Nanobody variants against a phage tail protein

Target, phage tail protein: MSKNIRNLALATMSGFRHKTVDVPEWEGTTVVLREPSAEAWLRWQEIVKTGDDDTPLSVAERARRNLEADVELFIDVLCDTGMQPVFSADDREQVLAVYGPVHARLLRQSLELITDAEVIKKK

Starting nanobody binder, numbered sequentially along its chain: EVQLVESGGGLVQPGGSLTLSCAASGFTISGYLMAWYRQAPGKKRELVAFILPLGRKVYMDSVKGRFTISRDNAKNSVYLQMNSLRAEDTAVYYCAAIDLFDFDFSWGQGTLVTVSS

The predicted pose of the binder on its target:
Amino acid sequence: MSKNIRNLALATMSGFRHKTVDVPEWEGTTVVLREPSAEAWLRWQEIVKTGDDDTPLSVAERARRNLEADVELFIDVLCDTGMQPVFSADDREQVLAVYGPVHARLLRQSLELITDAEVIKKK
Amino acid sequence: EVQLVESGGGLVQPGGSLTLSCAASGFTISGYLMAWYRQAPGKKRELVAFILPLGRKVYMDSVKGRFTISRDNAKNSVYLQMNSLRAEDTAVYYCAAIDLFDFDFSWGQGTLVTVSS
Repeated sequence: MSKNIRNLALATMSGFRHKTVDVPEWEGTTVVLREPSAEAWLRWQEIVKTGDDDTPLSVAERARRNLEADVELFIDVLCDTGMQPVFSADDREQVLAVYGPVHARLLRQSLELITDAEVIKKK
Repeated sequence: EVQLVESGGGLVQPGGSLTLSCAASGFTISGYLMAWYRQAPGKKRELVAFILPLGRKVYMDSVKGRFTISRDNAKNSVYLQMNSLRAEDTAVYYCAAIDLFDFDFSWGQGTLVTVSS
């Protein structure tokens, strides 16, 4: 009986906002988008700070950095309908190589889980 | 024009407390990831803590349990409560606003915190 509370507290999706979406471009596949984990945000901030702290980046370097940061969050937030991550850190380079408008749309939808709806409408 | 203005820095003895404030103007912080960074002399600027738009907080291990980040969207401000201060906390503290969709940073000018006997 006491283990039921422990199991609920340790569940993968415990306390995380998420939503189910269909992806027409992927043959109508259904996925679950989850808000980014604390660990993903920490890895993300290490990437995004590279040009904005001590060393200016060129336009091209900033674009690459931002793409890498997007991918870091994207690999964390994409789950199958069983709530299991589709990717791991080992997939980072492969995802980076193909990252495009569909991936960006899905990441935006994940980030919408953690923003005020009124702020999103004004953007 | 977009501005972030930090205040509350100063000289404090080890074990002391300070509250840093960051007032934003020219934009509303409600949709932004707000953060505190710090830069000690001769070191790179490093993350201290950040707070997501809906309130989830993330701390570096070095400050966890001693520092608390908070946001007040109605006052368009972010705060850092620093307790049990140590000499190693001596740095210029910077407020940052990060756009969650294009990851652009806006920085304040910084406020100096000195922890010394």

The structures and binding effects described here were computed, not measured.

After F101Y, the first trial, the binder was predicted to hold the target more tightly than the starting design did. In the binder's CDR3, Phe101 had rested against target Arg108 and Leu111, whereas Tyr101 lay against target Ile120. The added hydroxyl may have favored a different ring placement, though it formed no hydrogen bond to the target. The swap was carried forward.

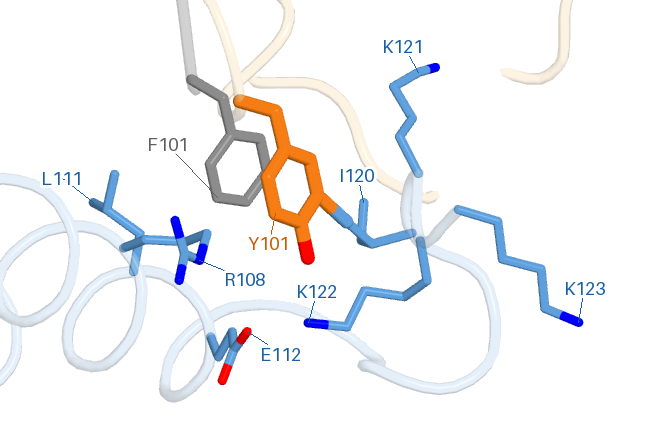
F101Y, with the old side chain in gray, the new one in orange, and target residues including Arg108, Leu111 and Ile120 in blue. In every panel, a dashed line is a polar contact in that particular model; a bond that most other predictions lack is treated as absent in the text.

In trial 2, the S30M, G31P and F103Y variant's predicted affinity rose above that of the best design so far. In CDR3, Tyr103 kept the old ring's contacts with target Trp44 and Asp70 but traded Trp41, Leu73 and Leu111 for Val48, Asn66 and Ala69. It also hydrogen-bonded to target Asp70, a natural partner for a hydroxyl, and through the backbone to Arg65. In CDR1, Pro31 settled against target Val119, where glycine had only grazed Thr115, and Met30 stayed peripheral. The tyrosine's new bonds were a plausible cause, but no swap was tested alone. All three were kept.

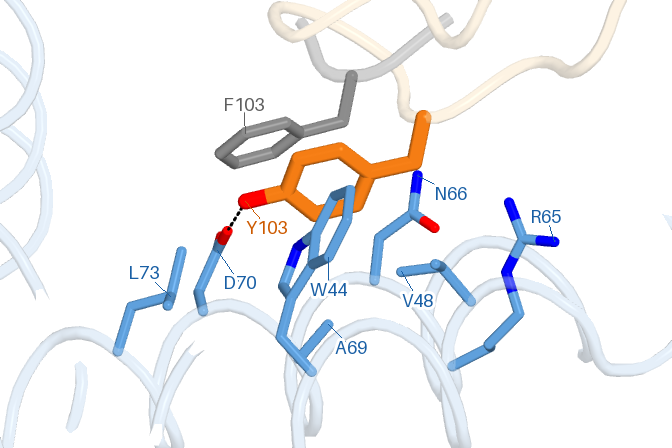
F103Y among target Trp44, Val48, Arg65, Asn66, Ala69 and Asp70.

For this binder, Y101F with D102T in trial 3 was modelled as binding-neutral. The ring at binder position 101 moved from target Lys123 to Arg108, Leu111 and Ile120. Its neighbor Thr102 only brushed target Asn66, losing the backbone hydrogen bond that Asp102 had made. Gains and losses may have cancelled, and the pair was not carried forward.

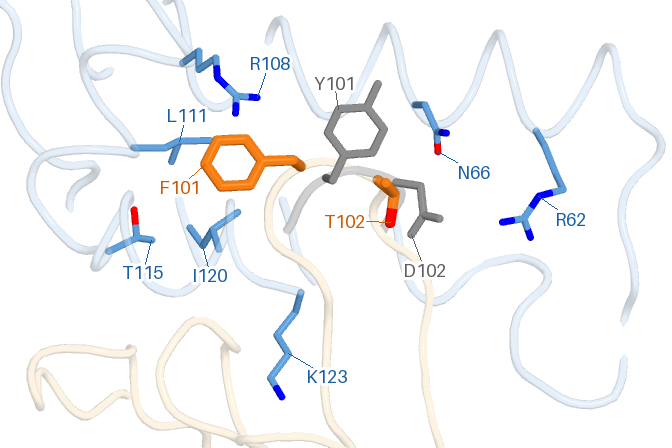
Y101F and D102T with target Asn66, Arg108, Leu111, Ile120 and Lys123.

Computed affinity following P53M in trial 4 turned out essentially unchanged. In CDR2, Pro53 had touched target Thr115, and the longer methionine reached Ile114 as well. Binder Leu54 lost its own contact with Thr115, while CDR3 gained hydrogen bonds to target Lys122 and Lys123. The site seemed to accept a larger side chain without rewarding it, and Pro53 stayed.

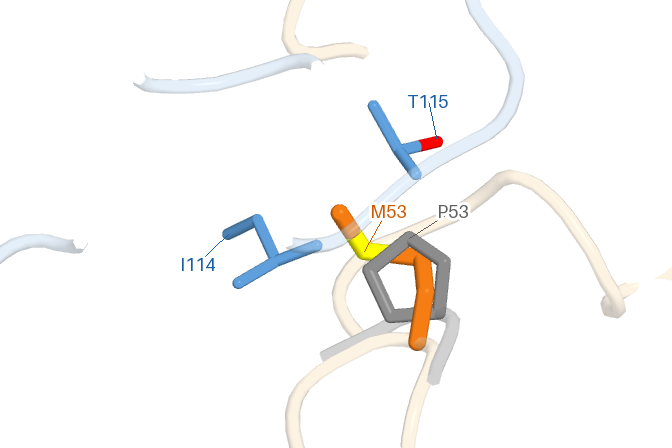
P53M beside target Ile114 and Thr115.

After M30H, P53W and Y103E in trial 5, the binder was expected to grip far more loosely than the best design so far. Binder Glu103 hydrogen-bonded to target Trp44 and Asn66, but it put a negative charge near Asp70, the tyrosine's former partner. That repulsion and the missing ring probably outweighed a new bond from binder His30 to target Asp116. The bulky binder Trp53, which reached target Trp41 and Ile114, could also have contributed. None was kept.

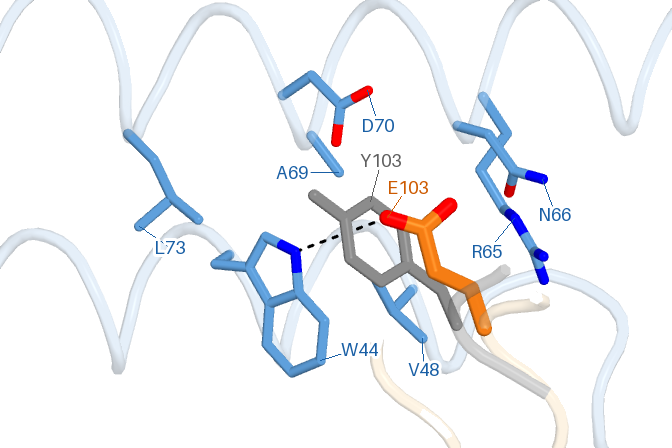
Y103E with target Trp44, Val48, Arg65, Asn66 and Asp70.

In trial 6, the I98V, Y101R and D104E variant's predicted affinity was maintained. Within CDR3, the smaller Val98 still reached target Trp44, and the longer Glu104 formed salt bridges with target Arg62 and Arg65, where aspartate had paired only with Arg62. Binder Arg101 lay against target Ile120 and Lys123, and its positive charge near that lysine may have offset any gain. The best design so far stood.

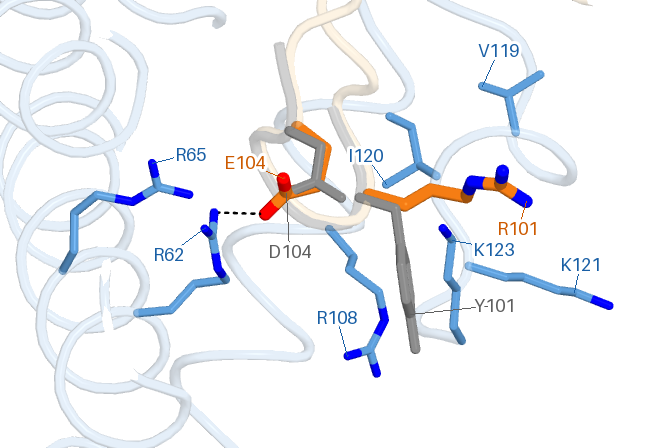
Y101R and D104E with target Arg62, Arg65, Ile120 and Lys123.

In trial 7, L52H with D99I was predicted to hinder binding severely. Beforehand, CDR2 Leu52 had leaned on target Trp41, and CDR3 Asp99 had formed a salt bridge with target Lys123. The variant could not be placed reliably on the target, so its contacts were unknown. Making a hydrophobic contact more polar and removing a paired charge could each have been costly. Both swaps were dropped.

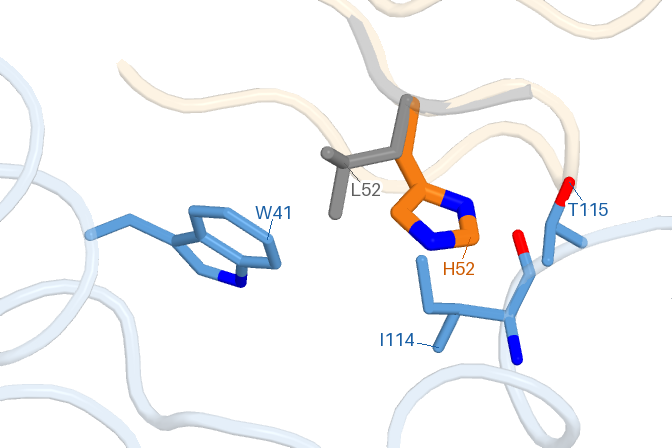
L52H, with the variant laid onto the earlier design's pose, near target Trp41, Ile114 and Thr115.

Modelled affinity following M30R and F50V in trial 8 came out lower. Binder Arg30, like methionine, only skimmed target Asp116 and Val119. In CDR2, Phe50 had pressed against target Trp41, but the short valine found no lasting contact, and binder Leu33 also lost target Trp44. Weaker packing around the tryptophans seemed the likelier cause. Neither swap was kept.

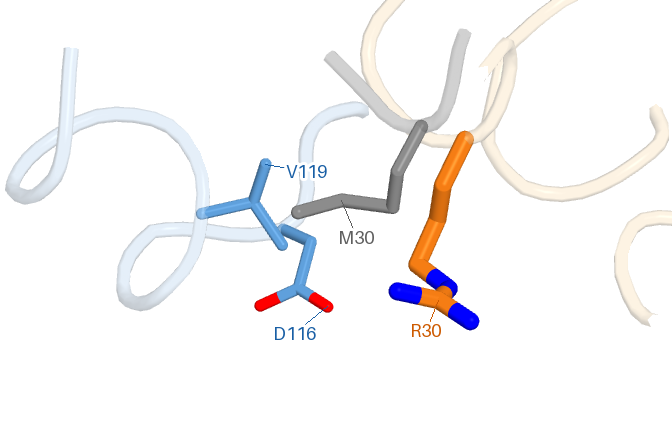
M30R near target Asp116 and Val119.

After L33M and Y101E in trial 9, the binder was predicted to hold on about as tightly as the best design so far. In CDR1, Met33 covered target Trp41 and Trp44 as leucine had, consistent with their similar size and hydrophobicity. Binder Glu101 gave up the tyrosine's contact with target Lys123 and only grazed Ile120, suggesting some tolerance at that position. The swaps were not adopted.

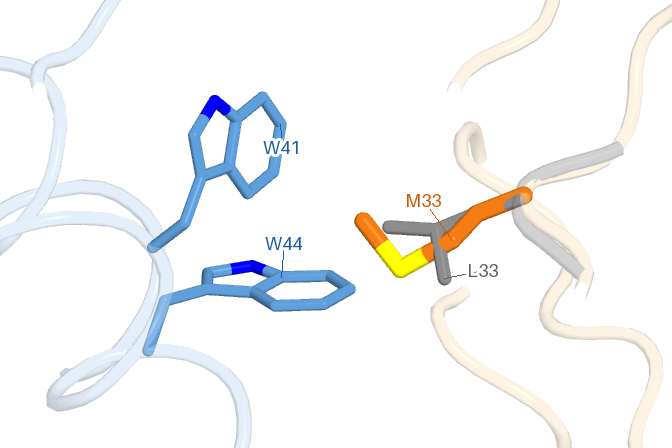
L33M beside target Trp41 and Trp44.

In trial 10, the P53N, D104Y and F105H variant's computed affinity fell sharply. Binder Tyr104 lost the aspartate's salt bridge with target Arg62, and binder His105 lost the phenylalanine's packing against target Val48, Lys49 and Asp52. Neither found a stable replacement, and binder Asn53 made only glancing contact with target Ile114 and Thr115. Losing both a charge pair and a hydrophobic contact in CDR3 probably explained much of the drop. All were discarded.

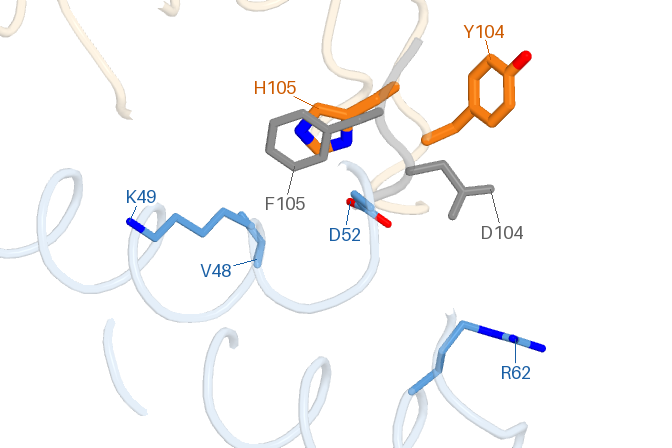
F105H and D104Y with target Val48, Lys49, Asp52 and Arg62.

For this binder, P53L, R56K and Y101K in trial 11 were expected to hinder binding. In CDR2, Leu53 still touched target Thr115, while Lys56 preserved the salt bridge to target Glu35 and hydrogen-bonded to the backbone of Pro36. Binder Lys101 had no stable partner, whereas tyrosine had rested on target Lys123. That was the clearest loss, but trial 9 had tolerated a similar one, so the contacts did not fully explain the result. The set was dropped.

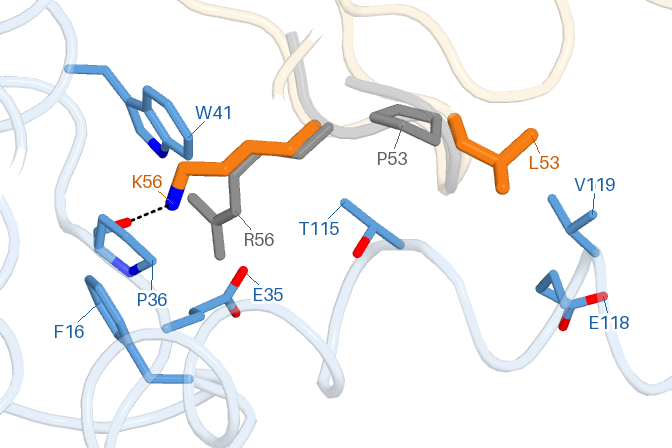
R56K and P53L with target Glu35, Pro36, Trp41 and Thr115.

Predicted affinity following R56M and D102T in trial 12 turned out higher. Binder Met56 exchanged the salt bridge with target Glu35 for nonpolar contact with Ala38, and binder Thr102 again gave up the backbone bond to target Asn66. Packing shifted elsewhere too: binder Pro31, Leu54 and Tyr101 gained target Thr115, Ile120 and Leu111, respectively, while CDR2 let go of Thr115. Charged groups are costly to strip of water, so neutral ones may have seated more easily, though neither swap was isolated. Both were carried forward.

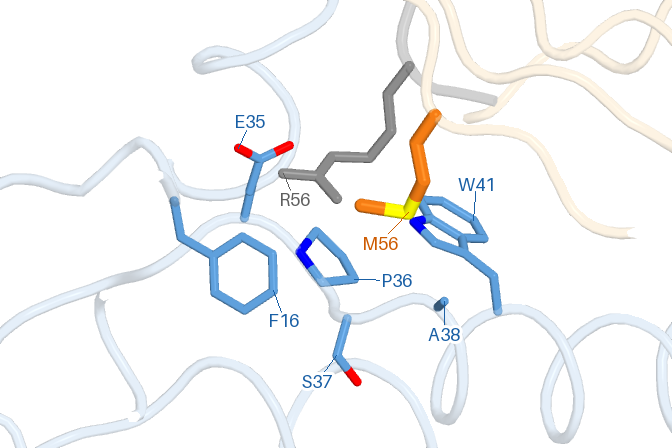
R56M near target Glu35, Pro36, Ala38 and Trp41.

After L52Y, M56Q and Y101S in trial 13, the modelled hold was far looser than that of the best design so far. Binder Tyr52 hydrogen-bonded to target Trp41 and reached Ile114, but the polar binder Gln56 lost target Ala38. Binder Ser101 retained none of the tyrosine's contacts with target Arg108, Leu111 and Thr115, including a hydrogen bond to that threonine. Lost packing was a likely cause, and the larger Tyr52 may also have displaced its neighbors. None was retained.

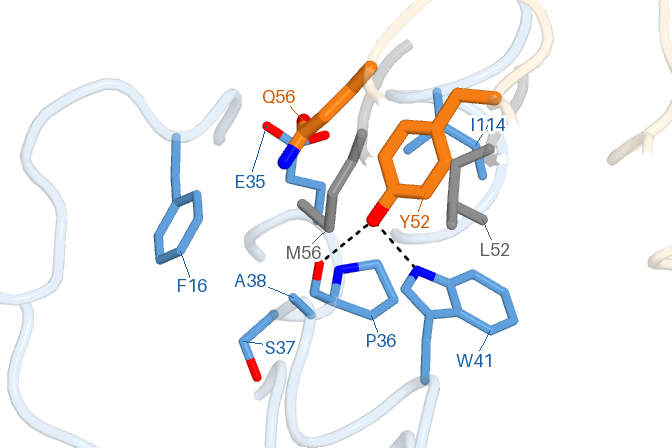
L52Y and M56Q with target Glu35, Ala38, Trp41 and Ile114.

In trial 14, the L54Y variant's predicted affinity decreased. In CDR2, Tyr54 kept leucine's contacts with target Arg17 and Ile114 but lost Ile120. Binder Pro31 also parted from target Thr115, and binder Pro53 from Ile114. The broad, rigid ring apparently fitted this patch less well than a branched aliphatic chain, so Leu54 stayed.

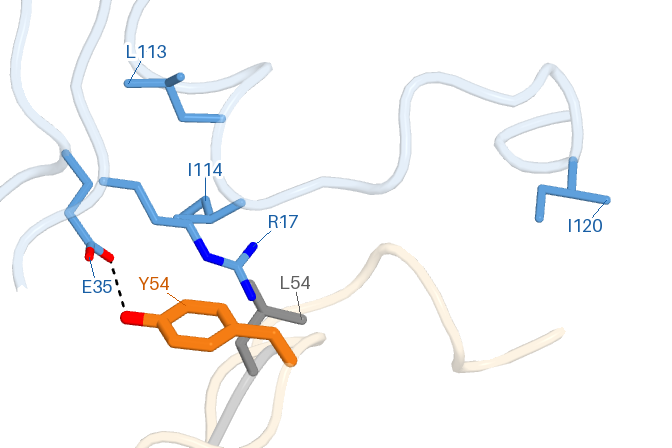
L54Y among target Arg17, Ile114 and Ile120.

In trial 15, M30Y, L52Y and I98M together were computed to hinder binding greatly. Binder Met30 had been peripheral, while binder Leu52 and Ile98 had sat against target Trp41 and Trp44, respectively. No trustworthy bound arrangement emerged, leaving no new contacts to inspect. Every variant replacing Leu52 had fared much worse, which cast suspicion on that position, although other swaps were always present. The set was rejected.

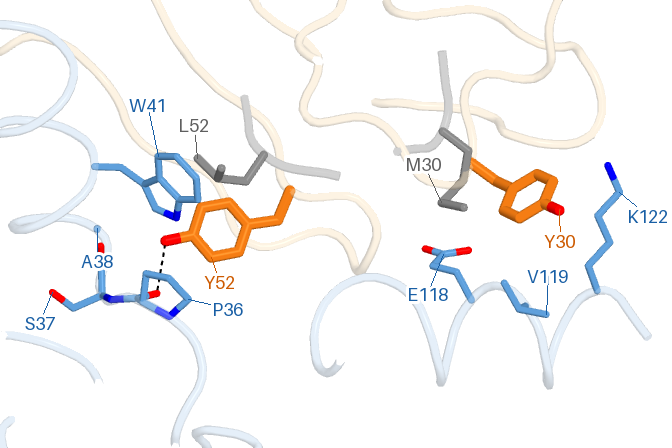
L52Y and M30Y with target Ala38, Trp41, Val119 and Lys122.

Expected affinity following T102R in trial 16 turned out lower. Binder Thr102 had lightly touched target Arg62 and Asn66, whereas arginine held no consistent contact. Binder Pro31, Leu33 and Tyr103 lost target Thr115, Trp44 and Ala69, respectively, although the framework gained contacts with target Lys49 and Asp52. A long, positive side chain may have been unwelcome near target Arg62 and disturbed the fit. Thr102 stayed.

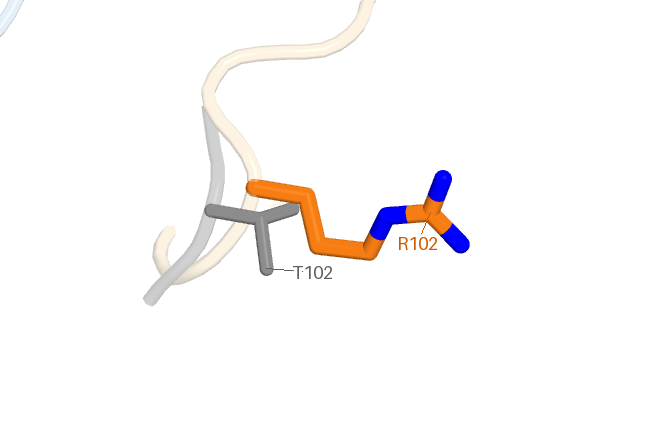
T102R, with no target residue close enough to be drawn.

After L33V and Y101F in trial 17, the binder was predicted to hold on far more loosely than the best design so far. The shorter binder Val33 no longer reached target Trp41 or Trp44. Binder Phe101 kept target Arg108 but lost Leu111 and the hydrogen bond to Thr115. Y101F had been tolerated in trial 3, which pointed toward Val33, though the background differed and both swaps may have mattered. Neither was kept.

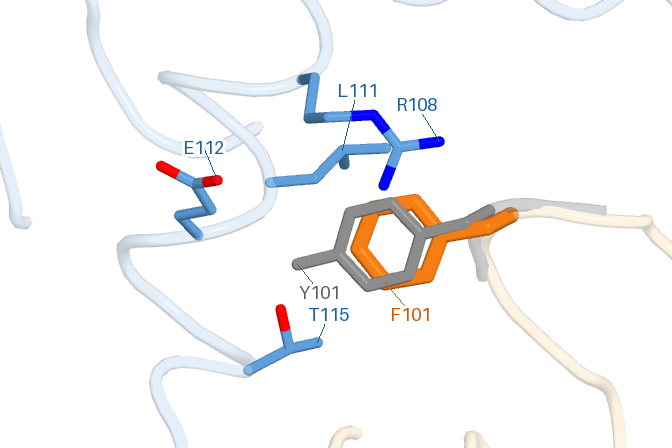
Y101F with target Arg108, Leu111, Glu112 and Thr115.

The best design overall came from trial 12. It carried S30M, G31P, R56M, F101Y, D102T and F103Y, and was predicted to bind far better than the start, with a confidently modelled interface.

Final sequence: EVQLVESGGGLVQPGGSLTLSCAASGFTIMPYLMAWYRQAPGKKRELVAFILPLGMKVYMDSVKGRFTISRDNAKNSVYLQMNSLRAEDTAVYYCAAIDLYTYDFSWGQGTLVTVSS

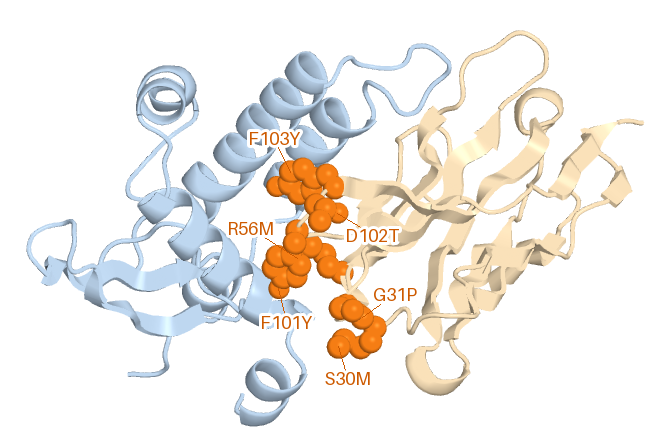
The whole final complex, with the target in pale blue, the binder in pale orange, and side chains that differ from the start as orange spheres.

Overall, the predictions favored hydrophobic cover for target Trp41 and Trp44, supplied by binder Leu33, Phe50, Leu52, Ile98, Leu100 and Tyr103. Variants with Met33 or Val98 preserved that cover and were tolerated. In CDR3, the favored design had tyrosines that both packed and hydrogen-bonded, Tyr103 to target Asp70 and the more replaceable Tyr101 to target Thr115. An acid at binder position 104 paired with target Arg62, and binder Phe105 covered target Val48. In CDR2, nonpolar Leu54, Met56 and Val58 met target Ile114, Ala38 and Leu42, while framework Tyr37 and Leu47, never varied, held target Gln45.

The clearest swaps to avoid were L54Y and T102R, each of which lowered predicted affinity alone. With less certainty, because the swaps came in groups, the predictions also disfavored shortening binder Leu33 or Phe50 to valine, replacing binder Leu52, stripping the contacts of binder Asp104 and Phe105, and placing a negative charge beside target Asp70.